The target was a RelE/ParE family toxin of a type II toxin-antitoxin system from Bacteroidota, possibly a single domain of the protein: MYSLNIRLLAKEDIQEIVDYYDEKVPTVTDKFLTALFSDIELLKKNPLLFEKKYRDTRVRFMKHFPFGVHYRLVNNKVEILAVLHTSRNPKIWEER

The starting binder was a nanobody (VHH) of 112 residues: EVQLVESGGGLVQAGGSLRLSCVASGIILSSHIVAWYRQPPGNERDWVATIYRRPIIYADSVKGRFTVSRDNAKNTLYLQMNSLEPEDTATYYCWDLKSDIWGQGTLVTVSS

Co-folded model of the target and the binder:
């Protein structure tokens, strides 16, 4: 099992999504956070499960939410780089 | 200034229980995404549980044994740890996502 690091921009991404759902549909916030941390736990166990999408970055697309969890393996750590809406332009991902 | 102060760690025998506290200042815990992490000796920090407003989400390794609660009047987060095992030996930290502030940690040692 790998250790976890959530980078600053990913923390900001998570907070923005939570603020959005909390304002619009607060019950969805609970479901989003549960799904997000469950996915992170999966990545800690099986970080190679998903193919690289750009450079060394892999993306886990959340099953029931329109977001991808962008991550890398760095020095036996799973580093969460971003949590981004799946409809965003892939070039935006590469600039992160 | 955001500060998080953990306390309640100590030495406990396997099968025992311990309650940790995390007292916050500079933020209102009930409106922040806050988590417990633990760092076993010689290892990286590992996620234990997350709380936001009402939802409490636990790592599989602690489900059924650990319980998070919050006292909003005291701005304090608690971690009740039951059925402790030697593998639970670690420094336990609380963490606020928005500020990226960690507490200083409190050591829990579980002897067999």
């Amino acid at each position: 099992m790998y250790s976890l690091n959530i980078r600053l921009l990913a923390k900001e991404d998570i907070q923005e999504i939570v603020d959005y759902y909390d304002e619009k549909v607060p019950t969805v916030t609970d479901k989003f956070l549960t799904a997000l941390f469950s996915d992170i736990e999966l990545l800690k166990k099986n970080p190679l499960l998903f193919e690289k999408k750009y450079r060394d970055t892999r993306v886990r697309f959340m099953k029931h939410f329109p977001f991808g969890v962008h991550y890398r393996l760095v020095n036996n750590k799973v580093e969460i780089l971003a949590v981004l809406h799946t409809s965003r332009n892939p070039k935006i991902w590469e600039e992160r | 200034e955001v500060q998080l102060v953990e306390s309640g760690g100590g030495l406990v025998q396997a099968g025992g229980s311990l309650r940790l506290s995390c007292v916050a200042s500079g933020i209102i815990l009930s409106s922040h995404i806050v988590a417990w992490y633990r760092q076993p000796p010689g290892n990286e920090r590992d996620w234990v549980a997350t709380i936001y407003r009402r939802p409490i989400i636990y790592a599989d390794s602690v489900k059924g044994r650990f319980t998070v609660s919050r006292d909003n009047a005291k701005n304090t987060l608690y971690l009740q740890m039951n059925s402790l095992e030697p593998e639970d030996t670690a420094t336990y930290y609380c963490w606020d996502l928005k500020s990226d502030i960690w507490g200083q940690g409190t050591l829990v040692t579980v002897s067999s």

The site lay mainly on the target's helices, from L8 to D22 and from T29 to K45, with some strand residues alongside. The binder's CDR3 faced target K11 and Q15, CDR1 met V18, and CDR2 reached from D22 to F37. Its framework lay against target S3, F37, K44 and K45. Numbering runs sequentially along each chain and follows no antibody scheme.

All structures and binding effects described here came from calculation, not experiment. Each mutant carried replacements in the binder and was compared with the working design, the best one up to that point.

T50S+D100N was predicted to weaken binding. Serine at CDR2 position 50 still touched target F37, as threonine had, though with one methyl group less. In CDR3, neutral N100 made a hydrogen bond to target K11 where D100 had made a salt bridge. Losing the charge pair was a plausible cause, but the two replacements were not separated.

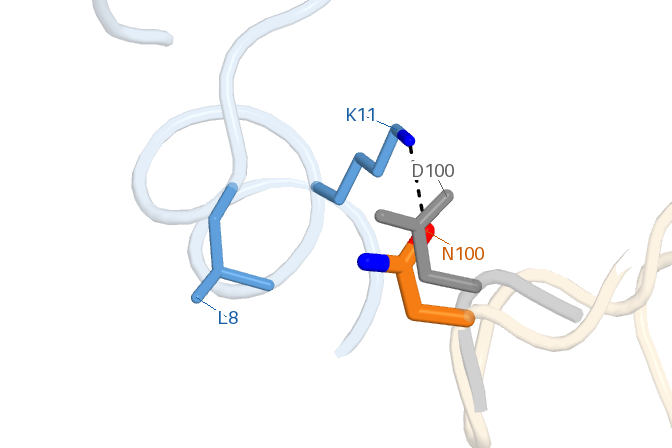
D100N beside target L8 and K11, with the old side chain in gray, the new one in orange and target residues in blue. These views use one predicted model apiece and draw its polar contacts as dashes; the text follows the consensus of the predictions, so the two can differ.

W95Y+K98E gave a large predicted loss, and the mutant could not be placed reliably on the target. In CDR3, W95 had rested against target K11 and K98 had grazed Q15. Either the smaller, more polar ring or the reversed charge could have been responsible.

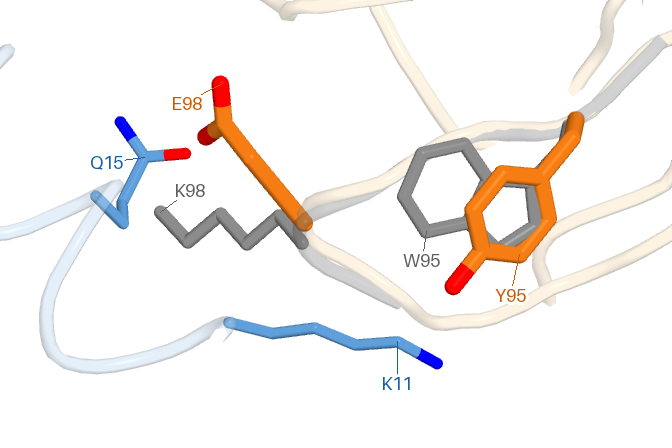
W95Y+K98E near target K11 and Q15, with the mutant laid onto the working design's pose.

Y52I was predicted to be severely damaging. The CDR2 tyrosine had lain against target V18, D22, T29 and L33 and made a hydrogen bond to D22. Isoleucine left no dependable model of the complex, probably because it has neither the ring's reach nor its hydroxyl.

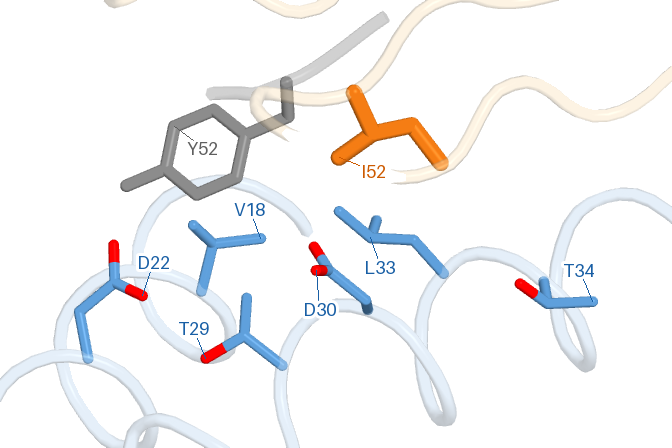
Y52I among target V18, D22, T29, D30, L33 and T34.

With I33K, predicted affinity fell steeply. This CDR1 isoleucine had made a hydrophobic contact with target V18, and the lysine mutant had no well-defined binding mode. Putting a charge against a nonpolar side chain probably cost too much in lost hydration.

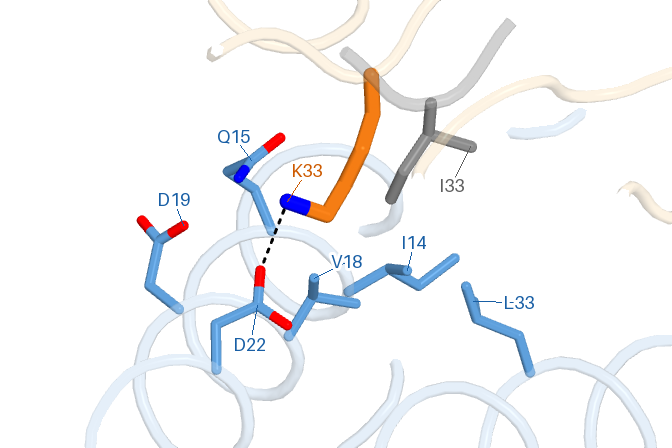
I33K with target I14, Q15, V18, D19, D22 and L33.

V34I was predicted to be tolerated, with binding essentially unchanged. Neither side chain at this CDR1 position made a lasting contact with the target, so the extra carbon apparently had little to act on. The starting sequence remained the working design.

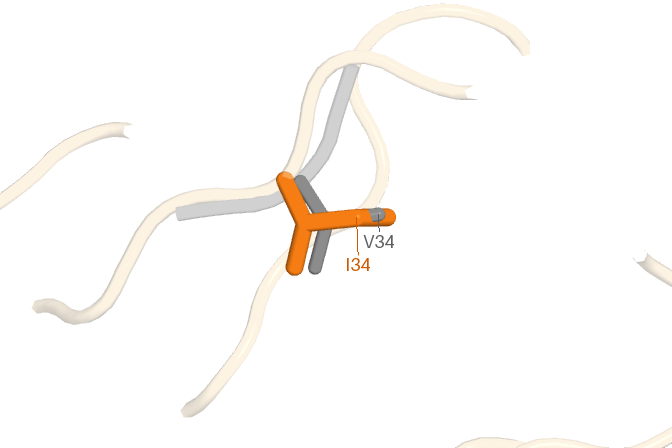
V34I, with no target residue close enough to be drawn.

D100E was predicted to weaken binding sharply. The aspartate had paired with target K11, and although glutamate kept the charge, the mutant's position on the target became uncertain. This suggested that side-chain length mattered here.

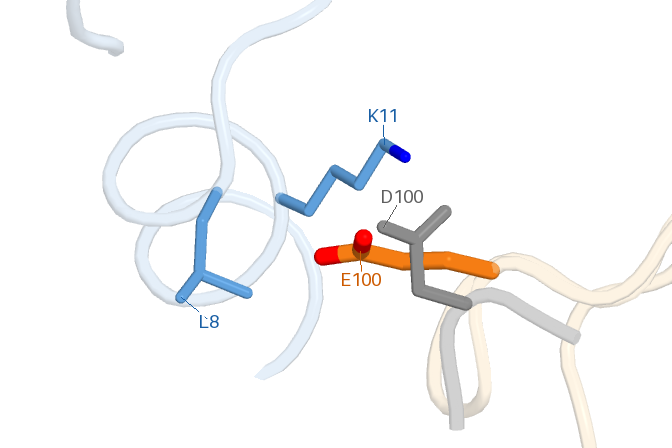
D100E beside target L8 and K11.

A59V+L97H was predicted to be advantageous and became the working design. In CDR3, L97 had touched target K11 and Q15, whereas H97 lay against K11 and I14 and made a hydrogen bond to the K11 backbone. In CDR2, V59 brushed target E41 and K44, where alanine had made no steady contact. The framework also engaged further: D46 touched target S3 and bonded to the L4 backbone, and the D60 backbone bonded to target E41. Histidine can combine ring contact with a hydrogen bond, which may have helped, but the gain belonged to the pair.

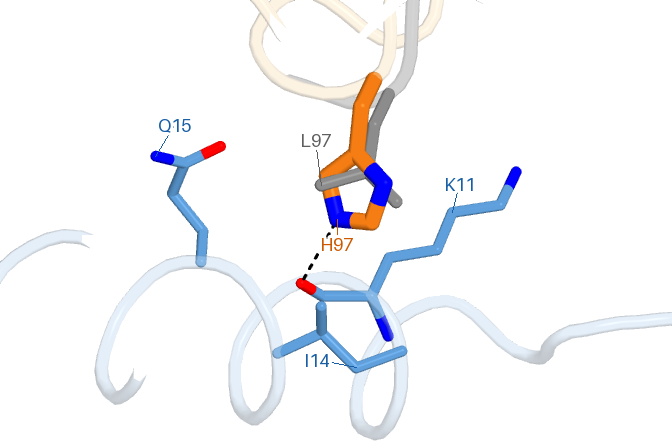
L97H with target K11, I14 and Q15.

Predicted binding was greatly reduced by R53F+H97E, which yielded no trustworthy complex. In the working design, CDR2 residue R53 formed salt bridges with target D22 and D30 and a hydrogen bond to the P26 backbone. Phenylalanine could make none of these, while glutamate removed the H97 ring from target K11 and I14. Either change might have been enough.

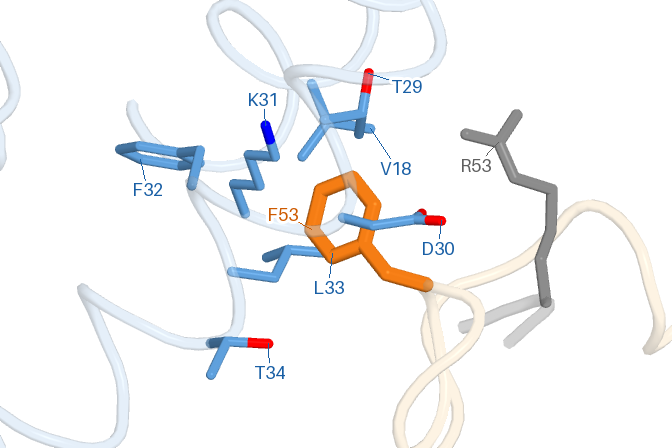
R53F near target T29, D30, L33 and their neighbors, with the mutant laid onto the working design's pose.

H32N+H97L produced a predicted loss. CDR1 position 32 had no regular contact with the target before or after. The restored L97 touched target K11, I14 and Q15 but could not bond to the K11 backbone, and binder D46 lost its salt bridge with target K44. The result fitted a useful role for the histidine's hydrogen bond, although H32N might have contributed indirectly.

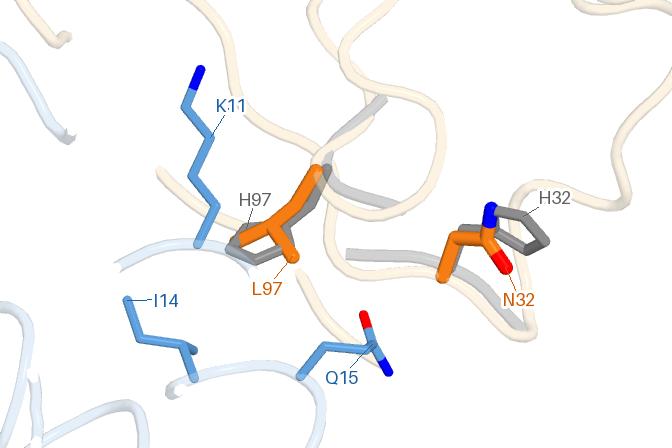
H32N+H97L, with target K11, I14 and Q15 drawn.

For T50M+P55W, the predicted loss was large, and no reliable binding mode emerged. In CDR2, T50 had sat against target F37 and P55 against D30. Both replacements added bulk, so crowding was a reasonable explanation, though it could not be assigned to either position.

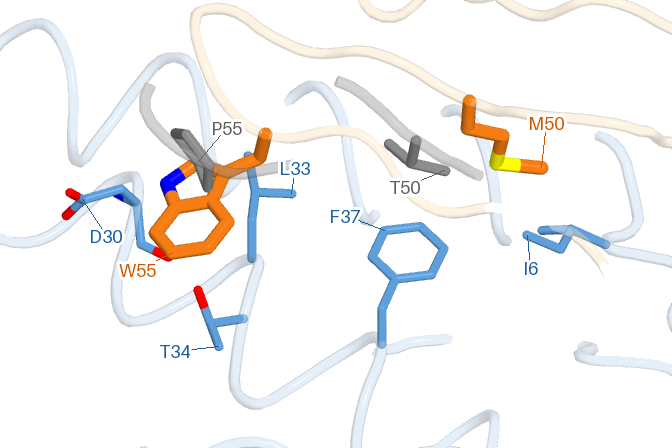
T50M+P55W with target I6, D30, L33, T34 and F37.

H97W was predicted to be strongly damaging. Tryptophan kept the contacts with target K11 and I14 and reached on to I6 and F37. However, the hydrogen bond to the K11 backbone disappeared, as did the one from binder D46 to the target L4 backbone. The larger ring may have nudged the binder out of register, and its wider hydrophobic contact did not compensate.

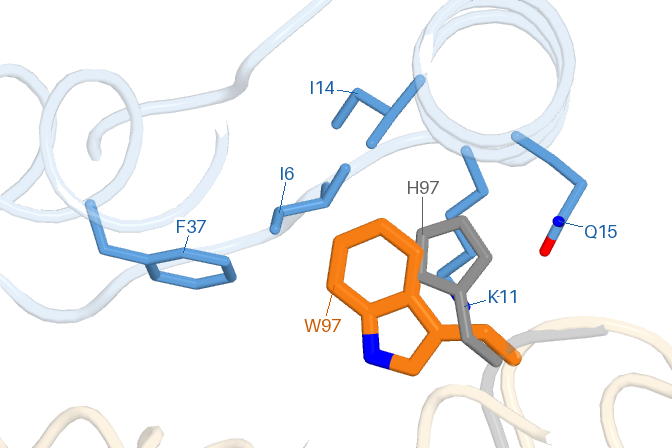
H97W among target I6, K11, I14, Q15 and F37.

Predicted affinity fell sharply with Y52D, and the complex could no longer be modelled with confidence. Aspartate removed the ring that had covered target V18, T29 and L33, and put a negative charge where tyrosine had bonded to the acidic D22. Both effects were probably unfavorable.

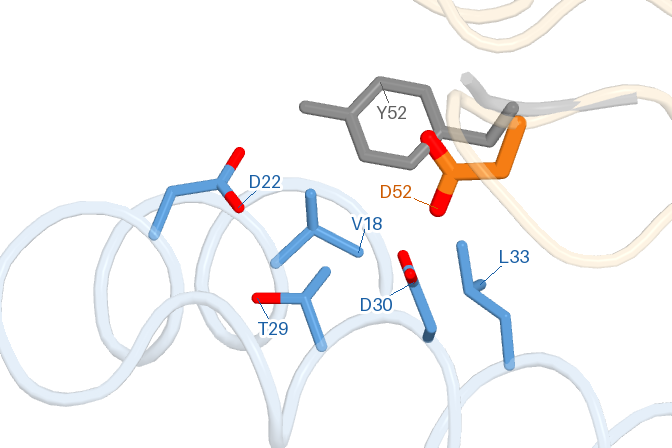
Y52D near target V18, D22, T29, D30 and L33, with the mutant laid onto the working design's pose.

T50S+D100E was predicted to weaken binding greatly, leaving the binder's placement unresolved. It altered both the contact with target F37 and the salt bridge with K11. D100E alone had behaved similarly in the starting design, so this result said little about the serine.

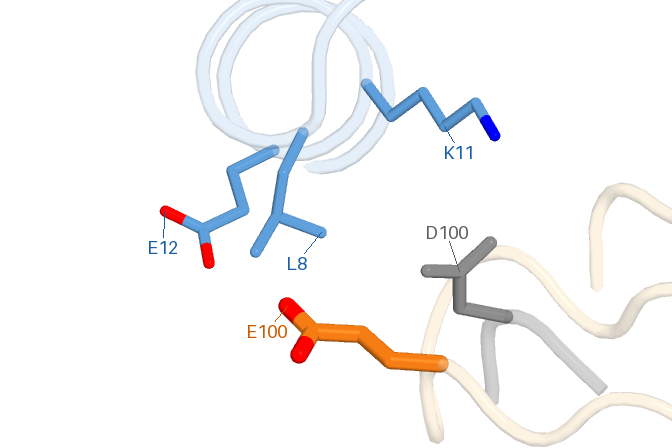
D100E, from T50S+D100E, beside target L8, K11 and E12.

W95L brought a predicted gain and was carried forward. Leucine only skimmed target K11, against which tryptophan had rested, but binder W47 now touched target E41 and binder D100 touched target L8. A large aromatic ring was evidently unnecessary here, and the smaller side chain may have let the surrounding surfaces settle closer.

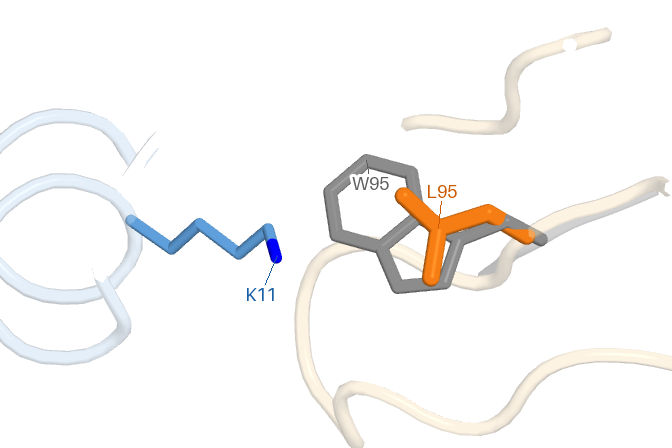
W95L beside target K11.

P55L was predicted to strengthen binding and joined the working design. Leucine kept proline's contact with target D30 and extended to the hydrophobic L33. In CDR3, K98 and D100 gained contact with target Q15 and K11, respectively. Meanwhile, binder E44 lost a salt bridge with target K77, and binder I57 lost contact with target T34. Better coverage of L33, perhaps aided by a freer backbone, seemed to outweigh those losses.

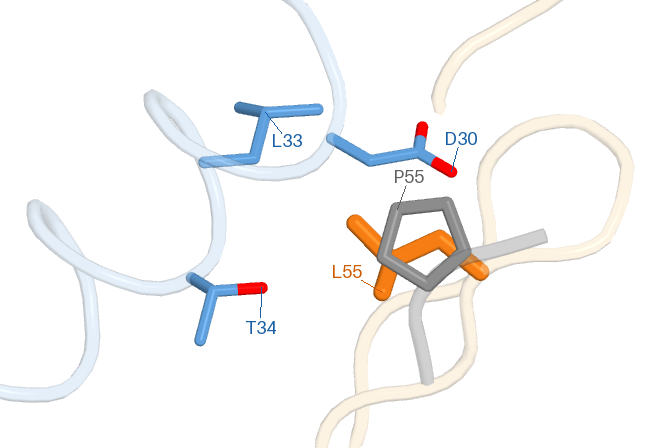
P55L with target D30, L33 and T34.

In this background, D100E reduced predicted binding. Glutamate retained both the salt bridge with target K11 and the contacts with L8 and K11, so the contacts did not explain the loss. A longer side chain may pay more to hold the same position.

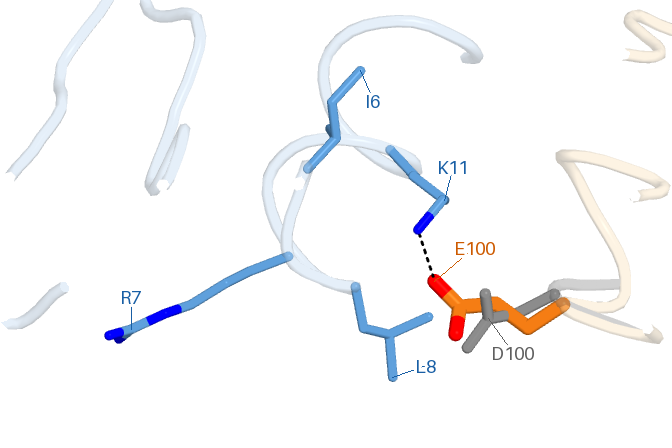
D100E with target I6, R7, L8 and K11.

Y52I, made in the updated working design, gave a large predicted loss and no dependable complex. Tyrosine had still been spanning target V18, T29 and L33 while bonding to D22. The gains elsewhere apparently could not make up for its removal.

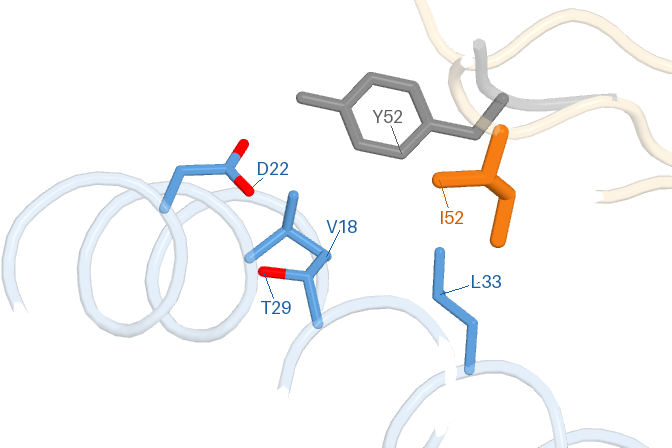
Y52I near target V18, D22, T29 and L33, with the mutant laid onto the working design's pose.

Y58F left predicted binding about the same and was not kept. This CDR2 tyrosine had only grazed target E41, and phenylalanine made no persistent contact. Its hydroxyl therefore seemed to contribute little.

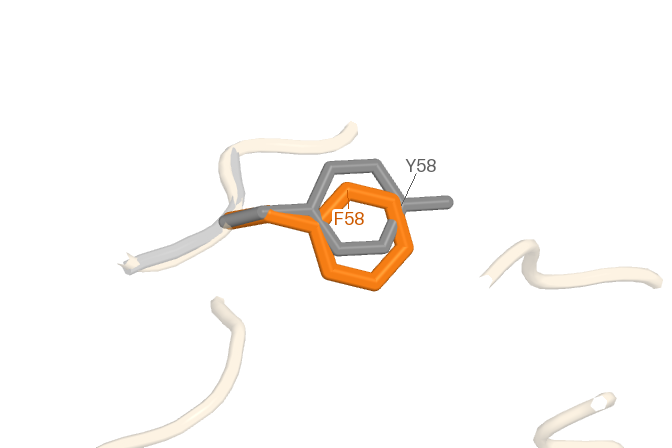
Y58F, with no target residue close enough to be drawn.

R53K was predicted to be tolerated, without a clear gain, and arginine stayed. Lysine preserved the salt bridge with target D22, suggesting that either positive side chain could serve.

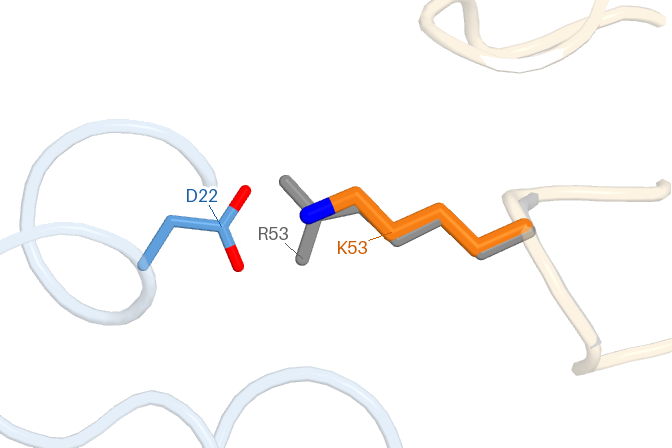
R53K beside target D22.

The best design overall carried P55L+A59V+W95L+L97H. Its interface was modelled with confidence, and its predicted binding was greatly improved over the start: EVQLVESGGGLVQAGGSLRLSCVASGIILSSHIVAWYRQPPGNERDWVATIYRRLIIYVDSVKGRFTVSRDNAKNTLYLQMNSLEPEDTATYYCLDHKSDIWGQGTLVTVSS

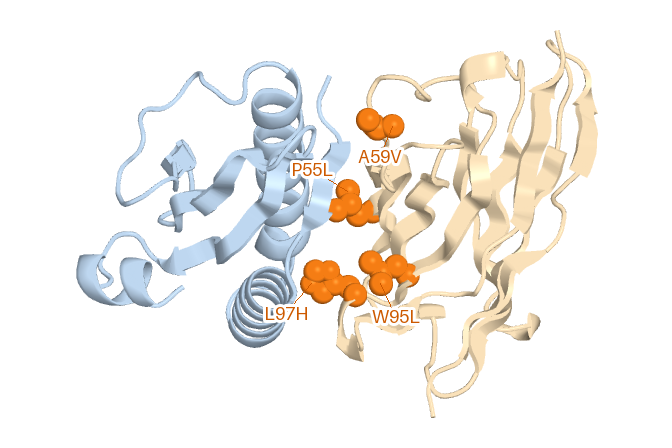
The whole final complex, with the target in pale blue, the binder in pale orange and the side chains that differ from the start as orange spheres.

Against this target, the predictions favored a binder with tyrosine at position 52, covering target V18, T29 and L33 and bonding to D22. Around it they favored hydrophobic I33 against target V18, leucine at 55 reaching target L33, and arginine or lysine at 53 opposite target D22. Near target K11, they preferred the short, acidic D100, leucine over tryptophan at 95, and histidine at 97 bonding to the target backbone, a replacement that was introduced together with V59.

Binder W47, T50 and I57 covered target F37, while D46 and D60 paired with target K44 and K45, although none of these was varied alone. Binder positions 34 and 58 accepted conservative changes. The replacements to avoid, by these predictions, were isoleucine or aspartate at 52, lysine at 33, tryptophan at 97 and glutamate at 100. Overall, the predictions favored side chains that fitted the available space and kept their polar partners over those that simply touched more of the target.